# Editing a minibinder against a DUF3990 protein

Our target is a DUF3990 domain-containing protein from Bacteroidales.

Target sequence: MTTFYHGSPELFDKFDLSKAGDGTGIKFGFGVYLTESEASAVHYSQPRNQPLTKDHYLYTVEIPDLTDDNHLVSAKPVPAAIVQRAKANLGKPIPEEKTRQGKEFRKWLGLTLTGSKKVDVASEKAAAEFLDSIGVFCNVWPQAQSKPDGLKNCAVFNAANVQIVKREHIEINRQGGHFVVVENSIKTI

Starting minibinder: MTREEKIAALKAFGKAYVKAAGDGNDDDVLDFIDFIALGGSGGEGEFDVSKYPALEDPAFIAELQELLDPESPDYLTDEEIIALVLQ

Predicted structure:
Amino acid sequence: MTTFYHGSPELFDKFDLSKAGDGTGIKFGFGVYLTESEASAVHYSQPRNQPLTKDHYLYTVEIPDLTDDNHLVSAKPVPAAIVQRAKANLGKPIPEEKTRQGKEFRKWLGLTLTGSKKVDVASEKAAAEFLDSIGVFCNVWPQAQSKPDGLKNCAVFNAANVQIVKREHIEINRQGGHFVVVENSIKTI
Amino acid sequence: MTREEKIAALKAFGKAYVKAAGDGNDDDVLDFIDFIALGGSGGEGEFDVSKYPALEDPAFIAELQELLDPESPDYLTDEEIIALVLQ
Repeated sequence: MTTFYHGSPELFDKFDLSKAGDGTGIKFGFGVYLTESEASAVHYSQPRNQPLTKDHYLYTVEIPDLTDDNHLVSAKPVPAAIVQRAKANLGKPIPEEKTRQGKEFRKWLGLTLTGSKKVDVASEKAAAEFLDSIGVFCNVWPQAQSKPDGLKNCAVFNAANVQIVKREHIEINRQGGHFVVVENSIKTI
Repeated sequence: MTREEKIAALKAFGKAYVKAAGDGNDDDVLDFIDFIALGGSGGEGEFDVSKYPALEDPAFIAELQELLDPESPDYLTDEEIIALVLQ
């Protein structure tokens, strides 16, 4: 299991992808959005373009260990083993140019599975469900291009793969352009 | 830095970030804003910050972060930054 963090203004016992705004997104795939950076998770515990919320929570989670063929990397070629599993389960040819990057492959899958003309929530959800069904459980990208071996972010396609192992109520303060935890404010709950 | 200098820098680096990140839409700009807010990390994986050494300088990043603080007289909303970067 690998440790990640998630920040949220909402208190919950488990992630639920059927609920809008509870750590879900579509830009890097439909799923639960996680980061290896505690600081990033704290920053994201405050919703964008909203007044300061009453409560902020930091979730420590575990996901399955990343292997060579159980995840996509957004900017990297799709591993051959994943392409072969996708071919076997899709029943359609996969254009080689769509496998050059994980993000291109995911977007193409969603459009193909739904017949959608543009990437949208439905197409990204379809891609996530298909990828999870063939053992590709998340999409990964580094926090900074200049540090490709540094801290990672991921979008986990199925909330069942995300185990909450610690939940903390935090108080946050704005420091310049971001949020930090107020000293001695952390309470495990 | 003056407010105008900070805005010009934010716009220029935002455009470079969005070009590298790939989709050319509002979400890329929102990722850029978070990249600046977090001190030049936590952003899109295709942006190569080593080509832009000013963004690795904490003092310079702190100047840009003033544009993101609602309590700063220099403050820009996300919508204003999106408009500047995607112009």

Every structure and binding outcome here is a computational prediction, not a measurement.

## 1. A37Q

We begin in the binder's second helix, where Ala37 rests against the target's Gly177 and His178 and hydrogen-bonds to His178 through its backbone. We make the edit A37Q, and the predicted outcome for binding is no change.

Glutamine keeps Gly177 and reaches the target's His43, but gives up His178. Binder Asp34 also loses its hydrogen bond to target Tyr44. Gains and losses plausibly cancel, and we keep alanine.

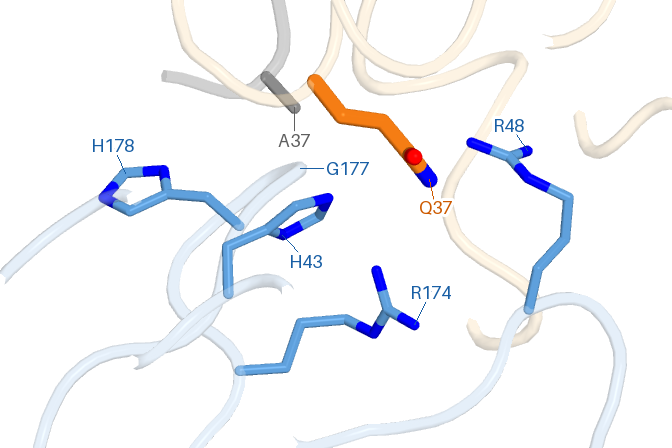
A37Q, with the old side chain in gray, the new one in orange and target residues, including His43, Gly177 and His178, in blue. The close-ups each come from a single predicted structure, whose polar contacts are dashed; the text goes by what most predictions agree on, which may be fewer bonds.

## 2. D48N

Binder Asp48, in the loop after that helix, lies against the target's Gln145. For the D48N variant, modelled binding probably persists unchanged.

Asparagine only grazes Gln145, while binder Glu44 picks up packing with target Lys27. The aspartate had no salt bridge to lose, which may explain why its charge is dispensable. The edit is not kept.

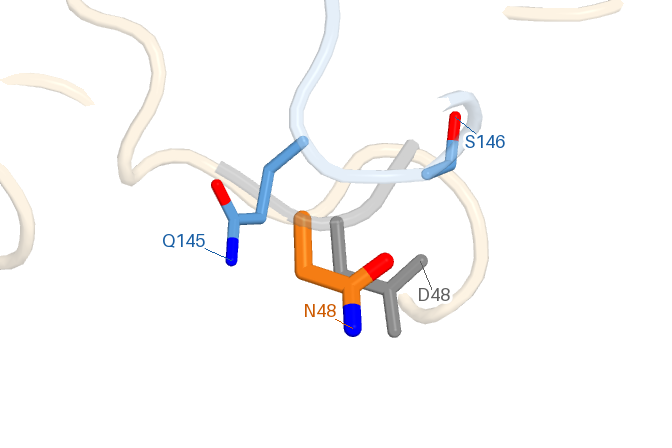
D48N beside the target's Gln145 and Ser146.

## 3. E46D

In the same loop, Glu46 touches the target's Ala75 and forms a salt bridge with its Lys103. In terms of predicted binding, E46D is neither a gain nor a loss relative to the working design.

The shorter acid lets go of Ala75 but still reaches Lys103, suggesting that charge matters more than length here. Our starting sequence remains the working design.

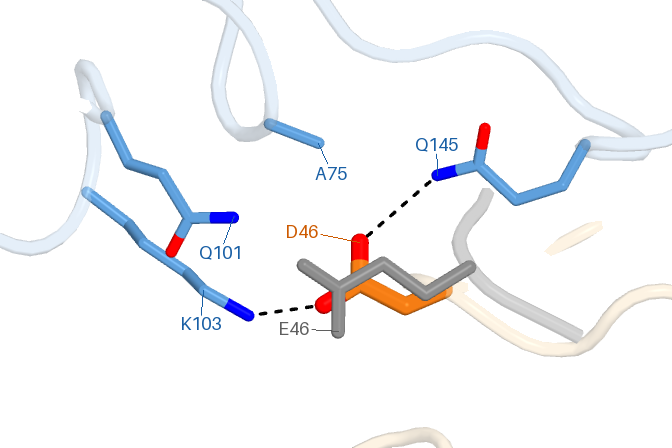
E46D with the target's Ala75, Gln101, Lys103 and Gln145.

## 4. D31E and G45A

Now take two edits together. Asp31, in the second helix, packs against the target's Lys27 and pairs with its charge. Gly45, in the loop, just brushes the target's Trp141, Pro142 and Gln145. With D31E and G45A in place, binding is predicted to be stronger than for the working design.

Glu31 keeps the salt bridge and extends to the target's Phe28, while Ala45 settles against Pro142. Each adds a little nonpolar surface beside a ring, so either could be responsible. We carry both forward in the new working design.

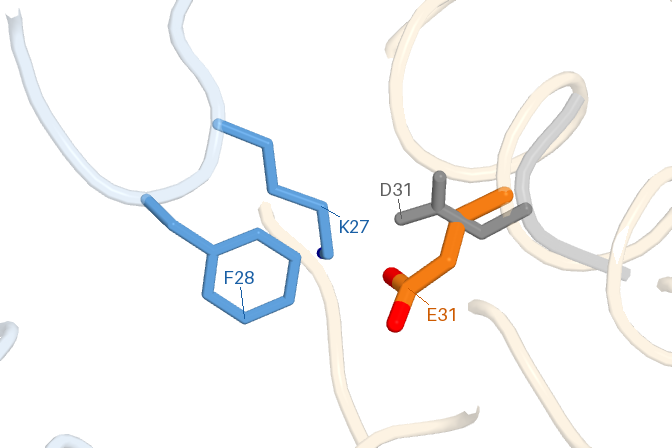
D31E beside the target's Lys27 and Phe28.

## 5. G42A

Another binder loop glycine, Gly42, makes only glancing contact with the target's Gln143, Ala144 and Asn153. Against the target, G42A makes for a worse binder in the prediction.

Ala42 actually gains a backbone hydrogen bond with Gln143, so the contacts don't explain the decline. Perhaps the loop needs a backbone shape that glycine adopts more easily. Glycine stays.

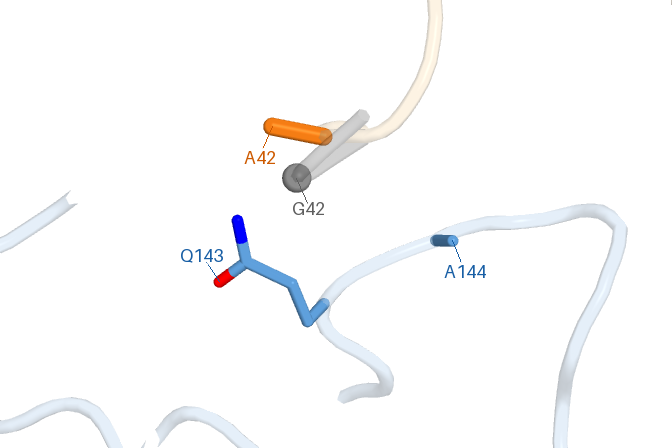
G42A near the target's Gln143 and Ala144.

## 6. L30F

Back in the second helix, Leu30 leans on the target's Arg48. We make the edit L30F, and the computed outcome is a steep decline in binding.

The binder can no longer be placed reliably, so we have no new contacts to read. An aromatic ring can stack on arginine, but here it may crowd a residue that also forms salt bridges with binder Asp34 and Asp78. We keep leucine.

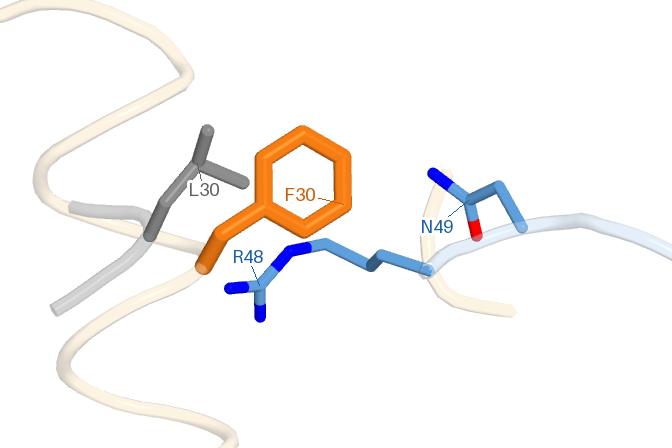
L30F beside the target's Arg48 and Asn49.

## 7. L30F and D69N

This variant pairs L30F, at the contact with target Arg48, with D69N, in a binder loop where Asp69 touches the target's Gly176. For this pair, predicted binding deteriorates sharply.

Again, the docking is uncertain. L30F did that much alone, so we learn little about asparagine at position 69. Neither edit is kept.

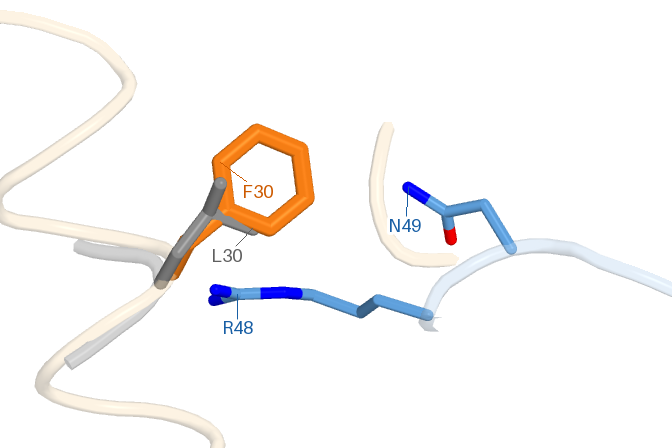
L30F, from the variant that also carries D69N, with the target's Arg48 and Asn49.

## 8. D28G

Binder Asp28, early in the second helix, forms a salt bridge with the target's Lys27. In terms of modelled binding, D28G is a long step backward from the working design.

No dependable complex emerges. Glycine removes the charge and also tends to loosen helices, and either effect could matter. Asp28 stays.

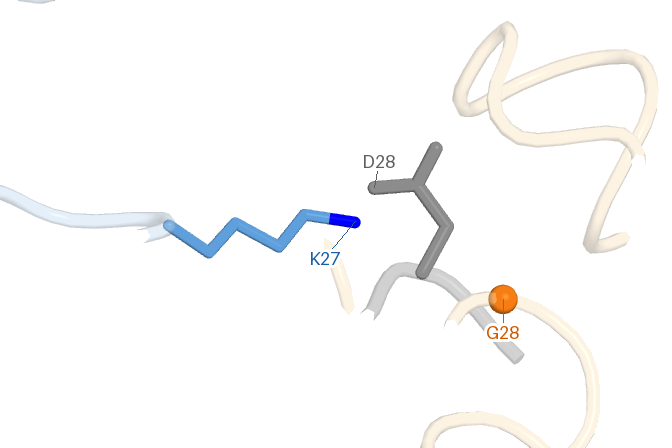
D28G opposite the target's Lys27.

## 9. D27Q and E46D

Next door, binder Asp27 only skims the target's Lys27. Binder Glu46 contacts the target's Ala75 and Lys103 and, in the working design, also hydrogen-bonds to its Gln101. With D27Q and E46D in place, binding is expected to be weaker than for the working design.

Gln27 hydrogen-bonds to the backbone of target Thr24. Asp46 keeps Lys103 but loses Ala75 and Gln101. New backbone hydrogen bonds link binder Asp46 and Ala45 to target Gln145, and binder Gly42 to target Gln143.

Why the decline, despite those additions? Losing a negative charge near Lys27 is one candidate. But E46D was neutral only on an earlier background, so we cannot clear it. We drop both.

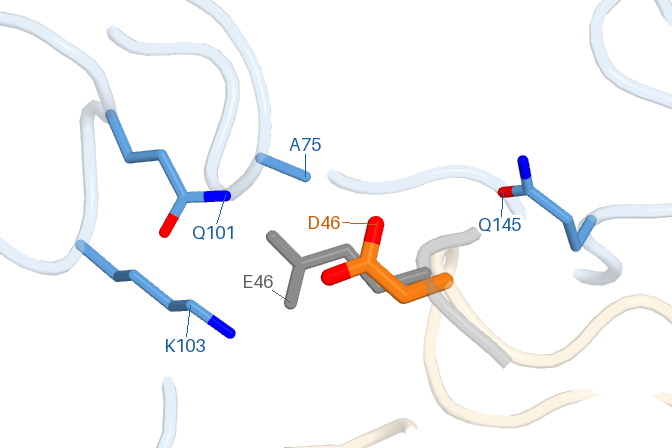
E46D, from the variant that also carries D27Q, with the target's Ala75, Gln101, Lys103 and Gln145.

## 10. D78G

In the binder's fourth helix, Asp78 forms a salt bridge with the target's Arg48, and both packs against and hydrogen-bonds to its Asn49. Against the target, D78G makes for a much worse binder by prediction.

The model finds no convincing placement. Glycine can supply none of those side-chain interactions and may weaken the helix too. We keep the aspartate.

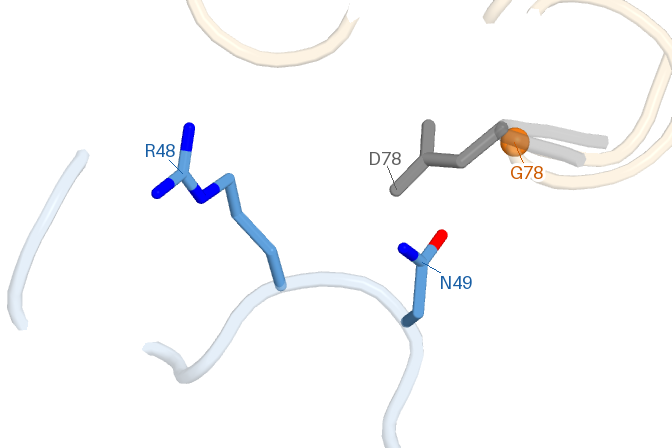
D78G beside the target's Arg48 and Asn49.

## 11. L38Y and G42T

Leu38, in the second helix, nestles against the target's Ser40 and His43, while Gly42 lightly touches the target around Gln143. We make the edits L38Y and G42T, and the predicted outcome is a large decline in binding.

The binder's position becomes uncertain. Tyrosine may be too bulky, and branched threonine may restrict a loop where even alanine was unfavorable. We cannot separate the two, and keep neither.

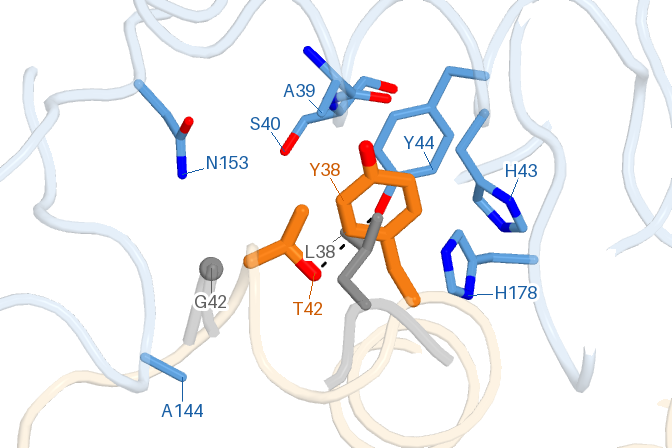
L38Y and G42T among target residues including Ser40, His43, Ala144 and Asn153.

## 12. D69A

We return to binder Asp69, which lies against the target's Gly176. For the D69A variant, computed binding probably deteriorates.

Alanine scarcely reaches Gly176. That lost packing may be the cost, though aspartate could also help shape the binder's own loop. Asp69 stays.

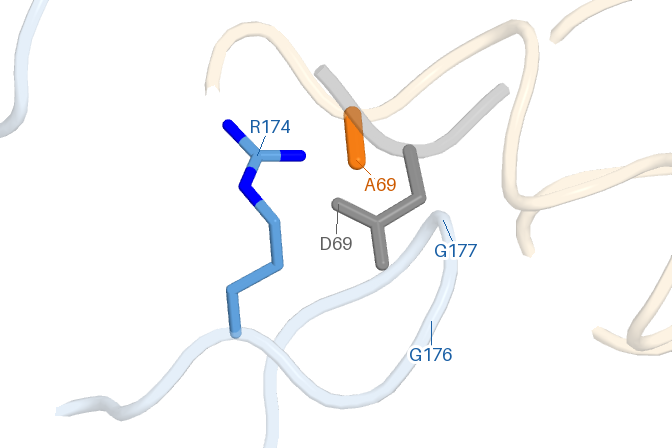
D69A near the target's Arg174, Gly176 and Gly177.

## 13. S41E and L68I

Binder Ser41, in the glycine-rich loop, grazes the target's Gln143 and Lys147. Leu68, in the third helix, packs against the target's Gly177. In terms of predicted binding, S41E with L68I is a major step backward from the working design.

We get no trustworthy structure. Glutamate might not fit the loop, despite the nearby lysine, or isoleucine's branching might disturb the helix. The cause is unresolved, and both edits are set aside.

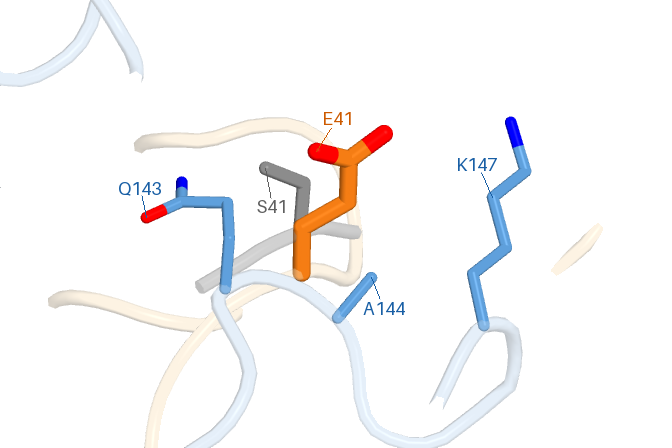
S41E near the target's Gln143, Ala144 and Lys147.

## 14. A37L and V49I

Binder Ala37 packs against the target's His178 and hydrogen-bonds to it through the backbone. Val49, in the binder's loop, sits on the target's Ala144 and Ser146. With A37L and V49I in place, modelled binding is weaker than for the working design.

The predicted arrangement is unreliable. Both edits add bulk, but glutamine was tolerated at position 37 earlier, so size alone is a poor explanation there. Leucine's shape or the larger residue at 49 may be responsible. Neither is kept.

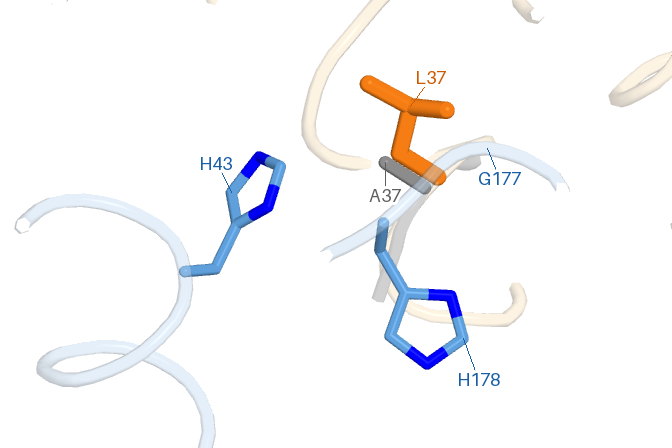
A37L beside the target's His43, Gly177 and His178.

## 15. L38P

Consider Leu38 again, the binder's contact with target Ser40 and His43. Against the target, L38P makes for a far worse binder in the calculation.

No clear binding mode survives. Proline lacks both leucine's reach and the backbone NH that a helix uses, so it probably disrupts packing and local structure together. Leucine stays.

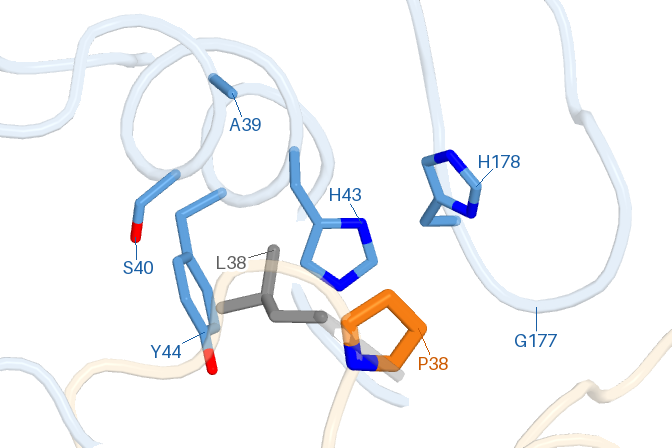
L38P among target residues including Ser40, His43 and Tyr44.

## 16. E44S

In the working design, the binder's loop residue Glu44 packs against the target's Phe28 and forms a salt bridge with its Lys103. We make the edit E44S, and the predicted outcome is a large improvement in binding.

Serine keeps the Phe28 contact and gives up the salt bridge, so its own contacts don't explain the gain. Binder Glu46 already pairs with Lys103, and a small neutral residue may relieve crowding or repulsion between the acids, letting the loop settle. We keep this edit.

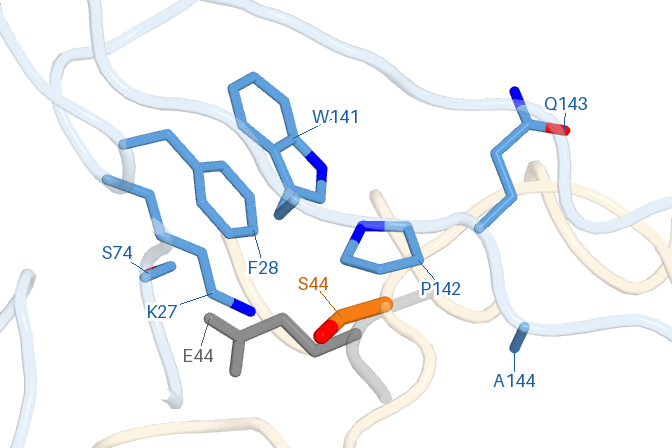
E44S with target residues including Lys27, Phe28, Pro142 and Gln143.

## What this target wants

The best design carries D31E, E44S and G45A. It is predicted to bind far better than the starting design, with a confidently modelled interface.

Final sequence: MTREEKIAALKAFGKAYVKAAGDGNDDDVLEFIDFIALGGSGGSAEFDVSKYPALEDPAFIAELQELLDPESPDYLTDEEIIALVLQ

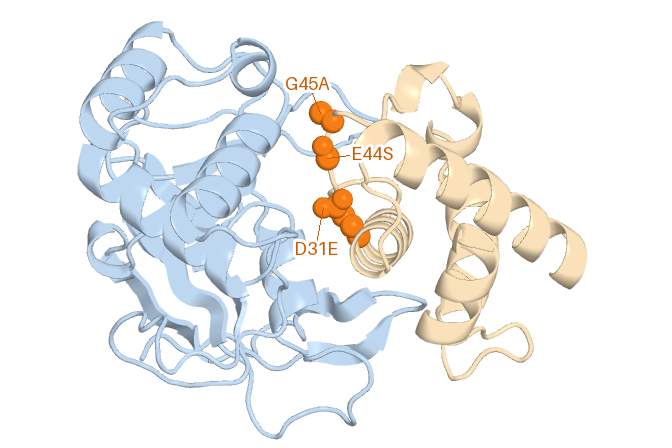
The final complex, with the target in pale blue, the binder in pale orange and the side chains that differ from the start as orange spheres.

First, the predictions favor acids facing the target's positive charges. Binder Asp28 and Glu31 meet Lys27, Asp34 and Asp78 meet Arg48, Glu46 meets Lys103, and Asp23 meets Lys107. Asp34 also hydrogen-bonds to the target's His43 and Tyr44. The acids at 23 and 34 were never edited, so their importance rests on the structures alone.

Second, they favor modestly sized packing residues: binder Leu30 against Arg48, Leu38 against Ser40 and His43, Ala37 against His178, and Asp69 against Gly176.

Third, they favor small side chains where the binder's loop runs along the target. Ser44 touches target Phe28, while binder Gly40, Gly42 and Ala45 make backbone-to-backbone hydrogen bonds with Ser146, Ala144 and Pro142, respectively.

What should we avoid? The predictions argue against phenylalanine at binder position 30, proline at 38, glycine at 28 or 78, alanine at 69, and enlarging Gly42. They also favor serine over glutamate at 44, even at the price of a salt bridge.